The nanobody covers a patch of strands, loops and short helical segments on its target, a PH domain-containing protein from Cyanophyceae. Exposed hydrophobic side chains share this surface with acidic and basic ones.

Target sequence: MTTHFPQFALNFATGSASFSLSPEAAQQWHKALQILLERLKIRSRQQPQEPVEFRYPTEDFSLEMFCNPNIWAGPHAAKVLVTLKTKVLRLSTEVEFSRLQEDLSQYLESLT

Starting nanobody: EVQLVESGGRLVRTGGSLRLSCAASGSLSSFDYVGWFRQAPGKEREVVALINLDIDTTWHADFVKGRFTISRDNAKNTVYLQMNSLKPEDTAVYYCAAFRLRSTESYWGQGTQVTVSS

Modelled complex:
Amino acid sequence: MTTHFPQFALNFATGSASFSLSPEAAQQWHKALQILLERLKIRSRQQPQEPVEFRYPTEDFSLEMFCNPNIWAGPHAAKVLVTLKTKVLRLSTEVEFSRLQEDLSQYLESLT
Amino acid sequence: EVQLVESGGRLVRTGGSLRLSCAASGSLSSFDYVGWFRQAPGKEREVVALINLDIDTTWHADFVKGRFTISRDNAKNTVYLQMNSLKPEDTAVYYCAAFRLRSTESYWGQGTQVTVSS
Repeated sequence: MTTHFPQFALNFATGSASFSLSPEAAQQWHKALQILLERLKIRSRQQPQEPVEFRYPTEDFSLEMFCNPNIWAGPHAAKVLVTLKTKVLRLSTEVEFSRLQEDLSQYLESLT
Repeated sequence: EVQLVESGGRLVRTGGSLRLSCAASGSLSSFDYVGWFRQAPGKEREVVALINLDIDTTWHADFVKGRFTISRDNAKNTVYLQMNSLKPEDTAVYYCAAFRLRSTESYWGQGTQVTVSS
């Protein structure tokens, strides 16, 4: 377990999940969300946007996020699918894009 | 591949109800989302309701919340949109569509016209 990193709290409609998140992975995830934000803004019939993903494998668990921006009307309506896996457990949940972006920004601020 | 065929669109009065059907020929098992979109004349296409096929959750746009309900019947390979308390603003062509999270490809039906009169 790479256990000396602070816990990130992933918040969804009826609960939360907390896990260790390295500062480097948090920055990469935040960057992926910035790319997703731009793709959610550009959506049109003539210019489909590539899906966005983020992956964070660790020794103890893996985290995946996926969003197909072509589904959603815009950033305020968008959901991302987040999956946490261990050897014995799989949890998948939809998370509001705007909430995740907010939570991750707060996490990064706390590291300074 | 999958083909999607919508049916059930017609003229209804304000306050009326209507159920749309989307029959899939081929398997939906490789898709992550299926749902309903609509497009009114002169407007952009907008998502109305979705089912996440992996975790079996539904989502409805705020402008239809409490009035429209998406559902599916796996035995019939069909997705439904129950539309209640219809308003003139709901007048549009309604499309069924299926998506994969990891692909830019999407699969669309031909659309079915819903017209709500006063």

Residues are numbered sequentially along each chain, without an antibody numbering scheme. Every structure and outcome here comes from computation, and none from an assay. Each candidate makes one replacement in the parent, meaning the best design so far.

## Y33E in CDR1

If you try Y33E in the binder, what do you anticipate for binding? A large predicted decline, so the parent stays. The binder's Y33 rests against target I71 and hydrogen-bonds to target E94. With glutamate, no reliable bound arrangement emerges. Losing the ring while bringing a negative charge near E94 is a plausible cause.

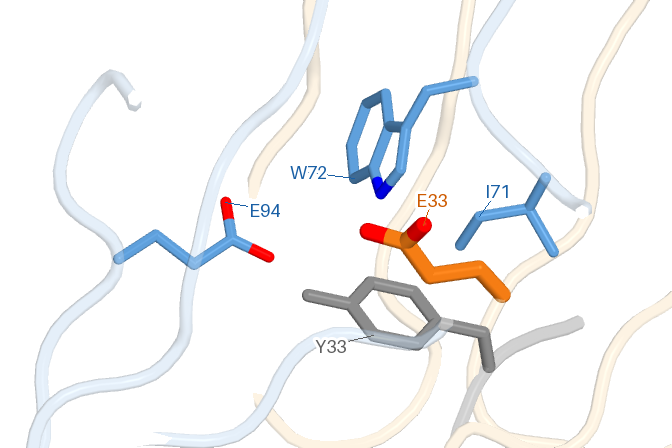
Y33E is shown with the old side chain in gray, the new one in orange, and target I71, W72 and E94 in blue. Only one of the repeated predictions is pictured each time, with dashes for its possible hydrogen bonds; the text goes by what most predictions agree on, which may be fewer bonds.

## T104H in CDR3

Does T104H make the binder less effective? Yes, it is predicted to be far less effective, and the replacement is dropped. T104 lies against E50 in a target loop, whereas the histidine candidate cannot be placed with confidence. The bulkier ring may fit poorly there.

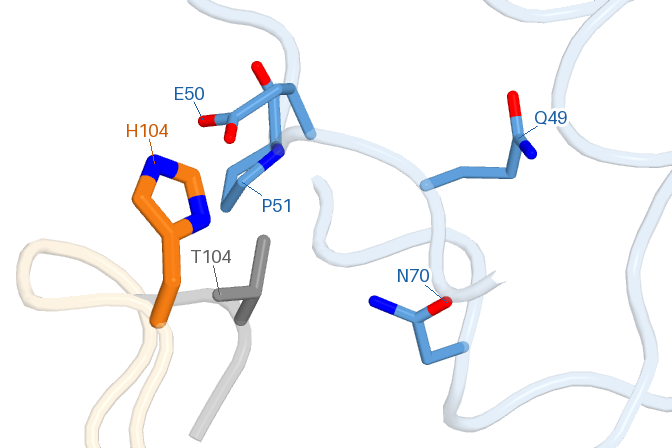
T104H is laid onto the parent's pose beside target Q49, E50, P51 and N70.

## Y33F in CDR1

How does Y33F affect the favorability of binding? It goes down sharply in the prediction, so tyrosine stays. Phenylalanine keeps the ring that meets target I71 but lacks the hydroxyl that bonds to target E94, and the binder's placement becomes uncertain. The hydroxyl appears to matter in this parent.

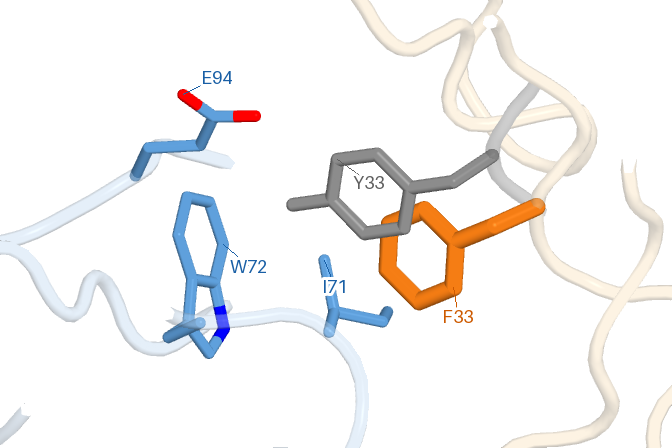
Y33F appears with target I71, W72 and E94.

## T58P in CDR2

Does T58P retain, exceed or fall short of the parent's binding? It is predicted to fall far short and is set aside. T58 has no persistent target contact, yet proline leaves no dependable complex. Proline restricts the backbone and removes its amide hydrogen, which could disturb the binder's neighboring W59.

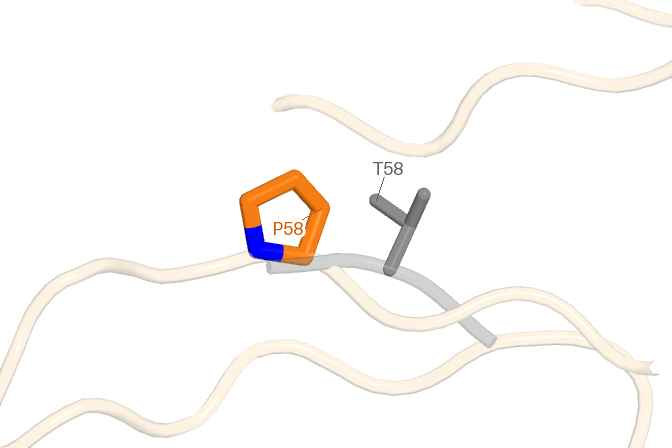
T58P is shown with no target residue near enough to draw.

## R100Y in CDR3

Is it true that R100Y impairs recognition of the target? No, predicted recognition improves, and this candidate becomes the parent. Both residues hydrogen-bond to target N68 through the backbone, so that contact survives the swap. Elsewhere, a salt bridge between binder E44 and target R43 disappears. These contacts do not explain the gain.

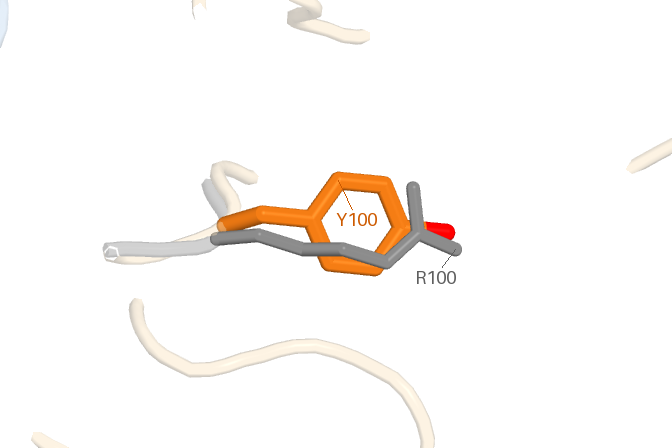
R100Y is shown with no target residue within drawing range.

## T104P in CDR3

What would you expect T104P to do to binding? The prediction is an improvement, and proline is carried forward. Threonine touches target E50, while proline touches both E50 and P51. Its compact ring probably suits this target loop, and it may also steady the binder's CDR3.

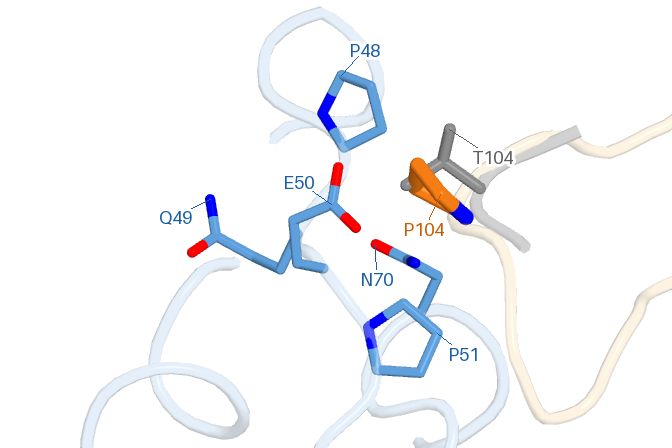
T104P sits beside target P48, Q49, E50, P51 and N70.

## S103G in CDR3

Is the binder less effective with S103G? Yes, modelled binding is much poorer, and serine stays. S103 makes a backbone hydrogen bond to target N68, whereas glycine only grazes target P51 and N68. Glycine has the backbone groups for that bond, but its flexibility may let the loop slip out of position.

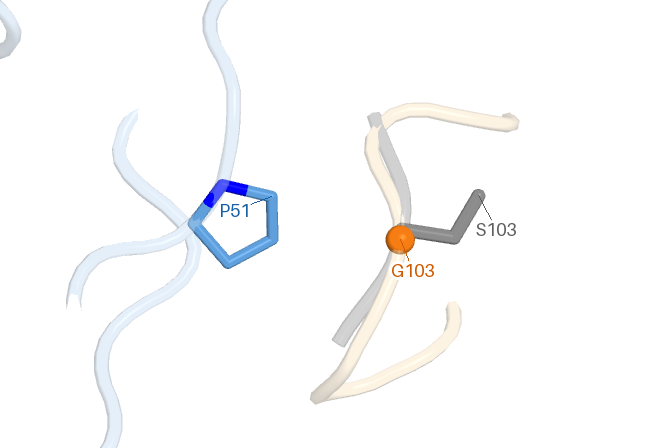
S103G is drawn with target P51.

## R102L in CDR3

What happens to the favorability of binding with R102L? It is computed to go down, so the parent stands. R102 leans on target F66 while sitting near the positive charge of target R55. Leucine keeps the F66 contact and removes the apparent repulsion, yet fares worse. Arginine's reach or charge may offer something that outweighs this cost.

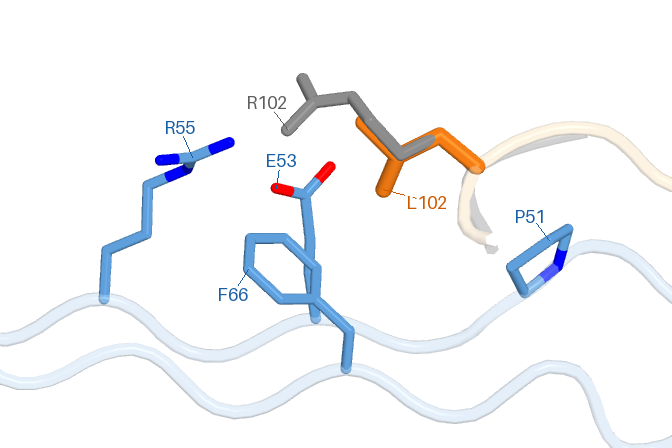
R102L appears among target P51, E53, R55 and F66.

## Y33T in CDR1

Does Y33T match, beat or trail the parent's binding? It trails by a wide predicted margin and is discarded. Threonine still touches target I71, but the hydrogen bond to target E94 is gone, and binder L101 loses contact with target L81. A hydroxyl on so short a side chain apparently cannot stand in for tyrosine's.

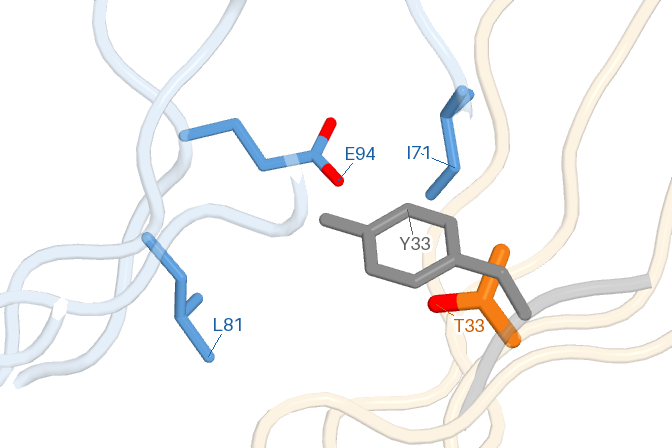
Y33T is shown near target I71, L81 and E94.

## S106Y in CDR3

S106Y impairs recognition: true or false? True, predicted recognition suffers greatly, and serine is kept. S106 has no lasting target contact, while tyrosine reaches target P48 and N70. Binder L101 also loses contact with target L81, which suggests that the added bulk shifts CDR3. New contacts need not mean a better fit.

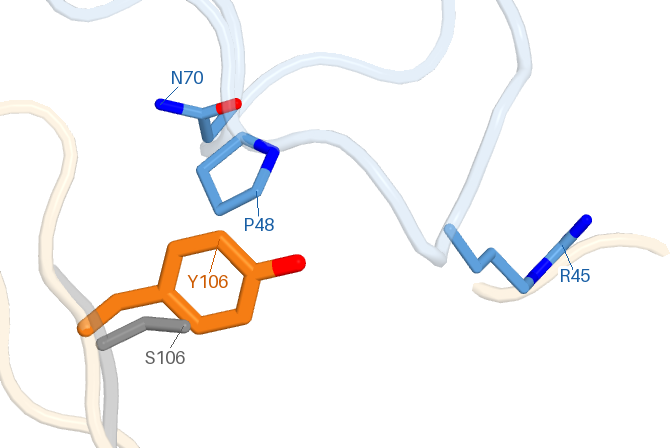
S106Y is drawn beside target R45, P48 and N70.

## W59Y in CDR2

What outcome do you anticipate from W59Y? Predicted binding improves, and this candidate becomes the parent. Tyrosine lies against target W72 and K79, just as tryptophan does. The smaller ring may sit more comfortably, though the contacts give no clear reason. Binder Y33 loses its hydrogen bond to target E94, so that bond is not indispensable in every setting.

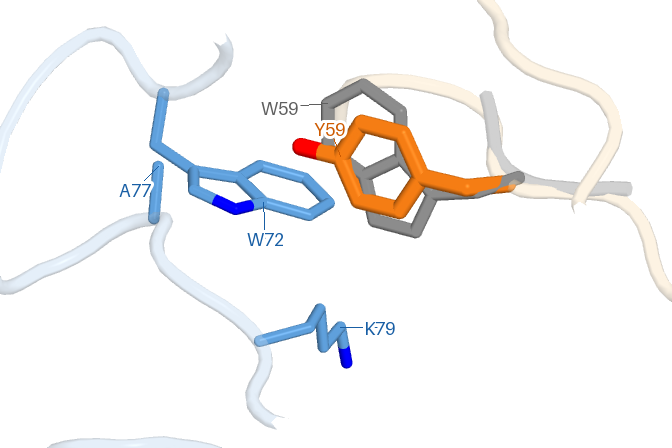
W59Y appears with target W72, A77 and K79.

## P104T in CDR3

Does P104T leave the binder less effective? Yes, predicted binding weakens, so proline stays. Threonine keeps the contact with target E50 but trades target P51 for P48. Binder Y33 regains its bond to target E94, and binder I55 reaches target T93, but these do not compensate. Proline's rigidity or its fit against P51 seems to count for more.

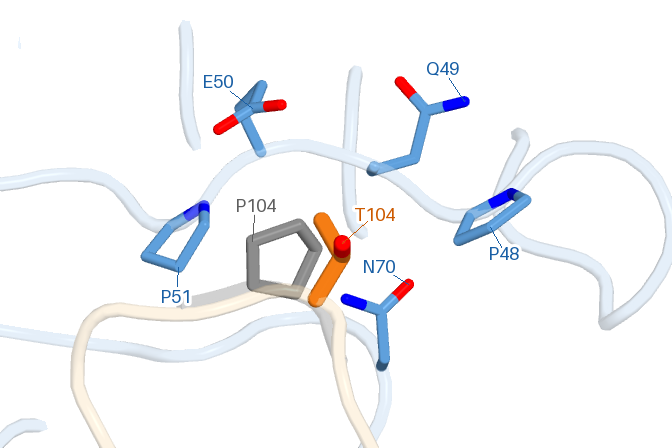
P104T is shown along target P48, Q49, E50, P51 and N70.

## P104E in CDR3

How does the favorability of binding respond to P104E? It drops in the prediction, and the parent is unchanged. Glutamate touches target P48 and E50 but gives up proline's contact with target P51. It also puts a negative charge beside that of E50, which may add to the cost of losing the ring.

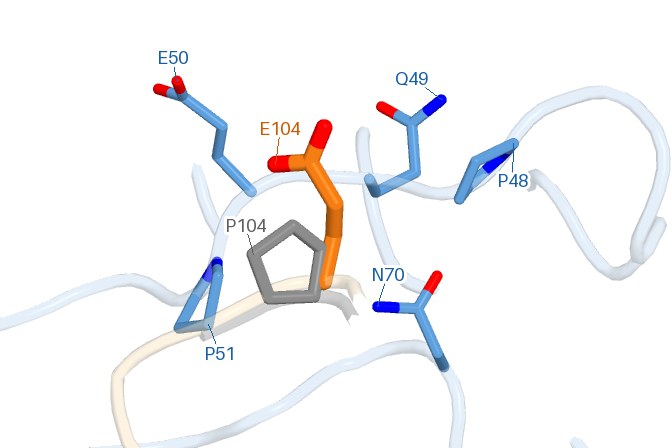
P104E lies near target P48, Q49, E50, P51 and N70.

## R102F in CDR3

Does R102F preserve, surpass or fall below the parent's binding? It is predicted to fall far below and is not kept. Phenylalanine maintains arginine's contact with target F66, adds target E53 and removes the charge near target R55. A rigid, uncharged ring seems a poor substitute for a flexible, charged side chain here.

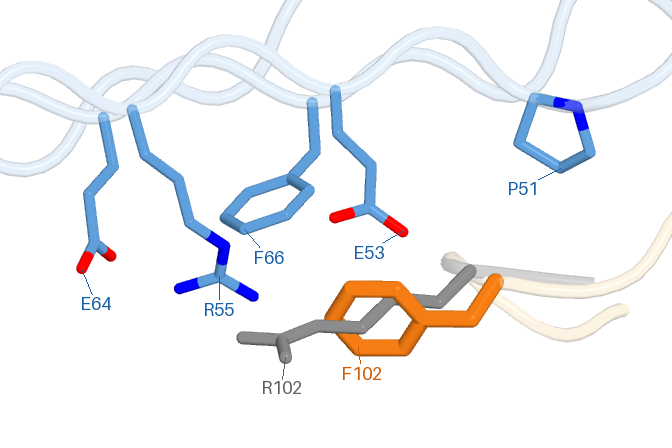
R102F is drawn among target P51, E53, R55, E64 and F66.

## R102Y in CDR3

Is it true that R102Y harms recognition? Yes, modelled recognition is badly impaired, and arginine remains. Where R102 rests on target F66, the tyrosine candidate has no trustworthy bound position to inspect. Leucine, phenylalanine and tyrosine all lack the positive charge, which hints that it is useful despite nearby target R55.

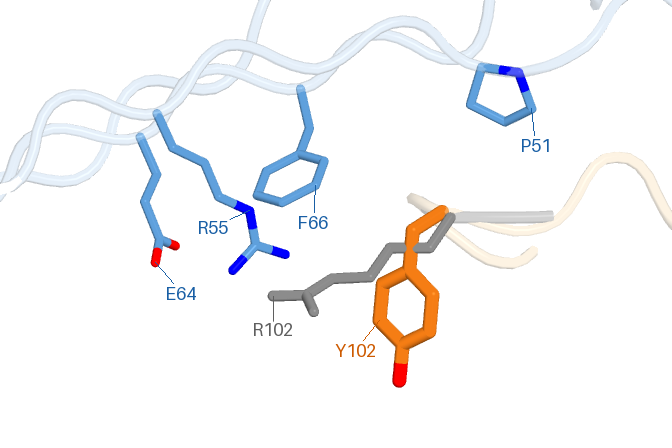
R102Y is overlaid on the parent's pose with target P51, R55, E64 and F66.

## L101V in CDR3

If you try L101V, what should happen to binding? It is predicted to improve, and valine is carried forward. Leucine touches target F66 and L81, while the shorter valine keeps only F66.

Elsewhere, binder Y33 gains contact with target W72 and recovers its bond to target E94, and binder I55 meets target T93. Contacts lapse between binder F37 and target I71, binder R45 and target R45, and binder Y59 and target K79. The smaller side chain may let the whole interface settle differently.

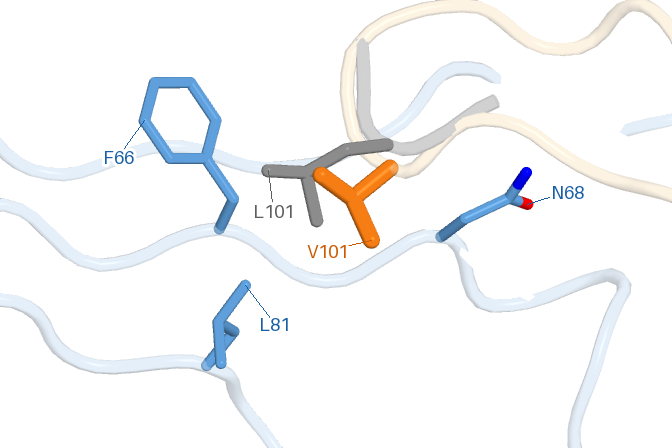
L101V appears beside target F66, N68 and L81.

## Y59W in CDR2

Does Y59W render the binder less effective? Yes, computed binding declines, so tyrosine stays. Either ring touches target W72, leaving the difference unexplained by contacts. The result agrees with W59Y, however: tyrosine is preferred whether the binder has leucine or valine at position 101.

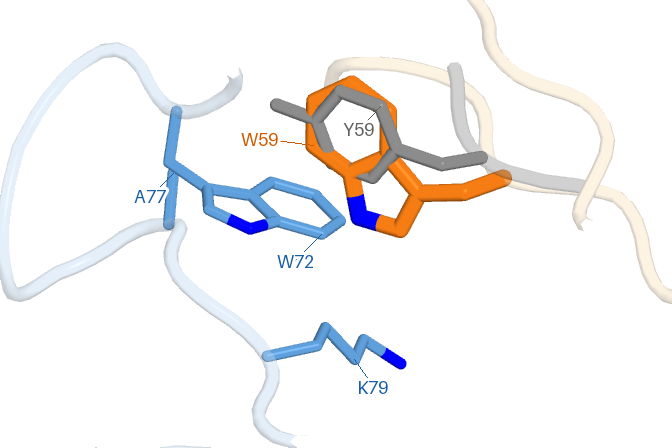
Y59W is shown with target W72, A77 and K79.

## F99I in CDR3

Does F99I retain, exceed or fall short of the parent's binding? It roughly retains it in the prediction, and the parent is kept. Isoleucine covers target I71 as phenylalanine does, suggesting that an aromatic ring is optional. Binder N52 gains packing and a hydrogen bond with target E94, and binder D54 bonds to target S92, while binder L50 leaves target I71.

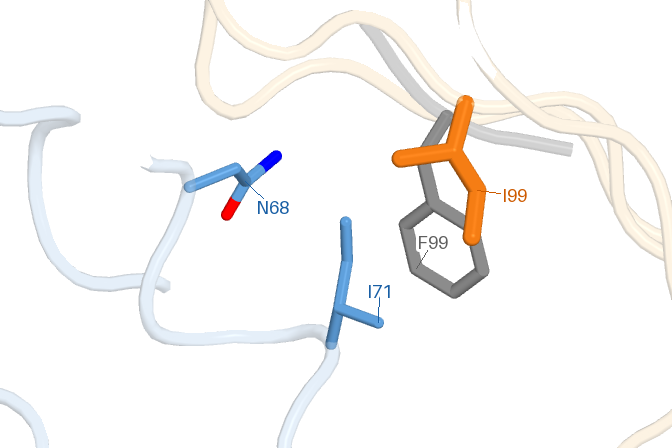
F99I is drawn next to target N68 and I71.

## The resulting design

The best design overall carries W59Y, R100Y, L101V and T104P. Its predicted binding is far better than that of the start, and its interface is modelled with confidence.

Final sequence: EVQLVESGGRLVRTGGSLRLSCAASGSLSSFDYVGWFRQAPGKEREVVALINLDIDTTYHADFVKGRFTISRDNAKNTVYLQMNSLKPEDTAVYYCAAFYVRSPESYWGQGTQVTVSS

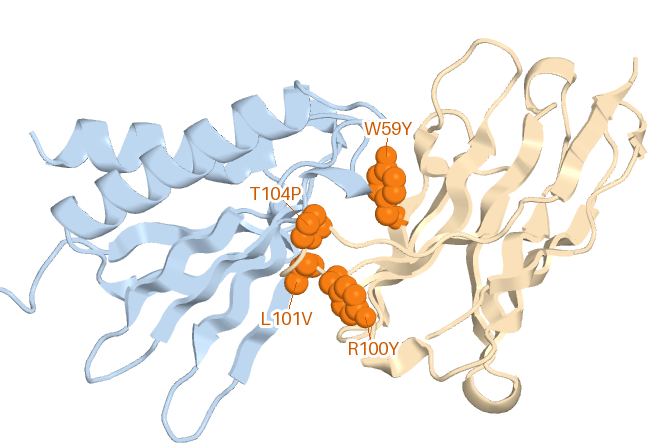
The whole final complex shows the target in pale blue, the binder in pale orange, and side chains that differ from the start as orange spheres.

## What does this target want from a binder?

The predictions favor hydrophobic cover for target I71 and W72, supplied by binder Y33, L50, Y59 and F99. Position 33 does best with tyrosine, whose hydroxyl can also reach target E94. Position 59 prefers tyrosine to tryptophan, while position 99 accepts phenylalanine or isoleucine.

In CDR3, they favor backbone hydrogen bonds from Y100 and S103 to target N68, a compact valine at 101 against target F66, and proline at 104 against target E50 and P51. Arginine is preferred at 102. In the final complex it touches target F66 and forms a salt bridge with target E64, which may explain why the uncharged replacements fare worse.

CDR2 completes the interface: D54 pairs with target R90, I55 lies along target S92, T93 and E94, and T57 hydrogen-bonds to E94. No candidate varies these binder positions, so their preferences are untested.

The predictions argue against glutamate, phenylalanine or threonine at binder position 33, proline at 58, leucine or the tested aromatics at 102, glycine at 103, histidine or glutamate at 104, and tyrosine at 106. Positions 58 and 106 show that even a residue with no regular target contact can be costly to replace.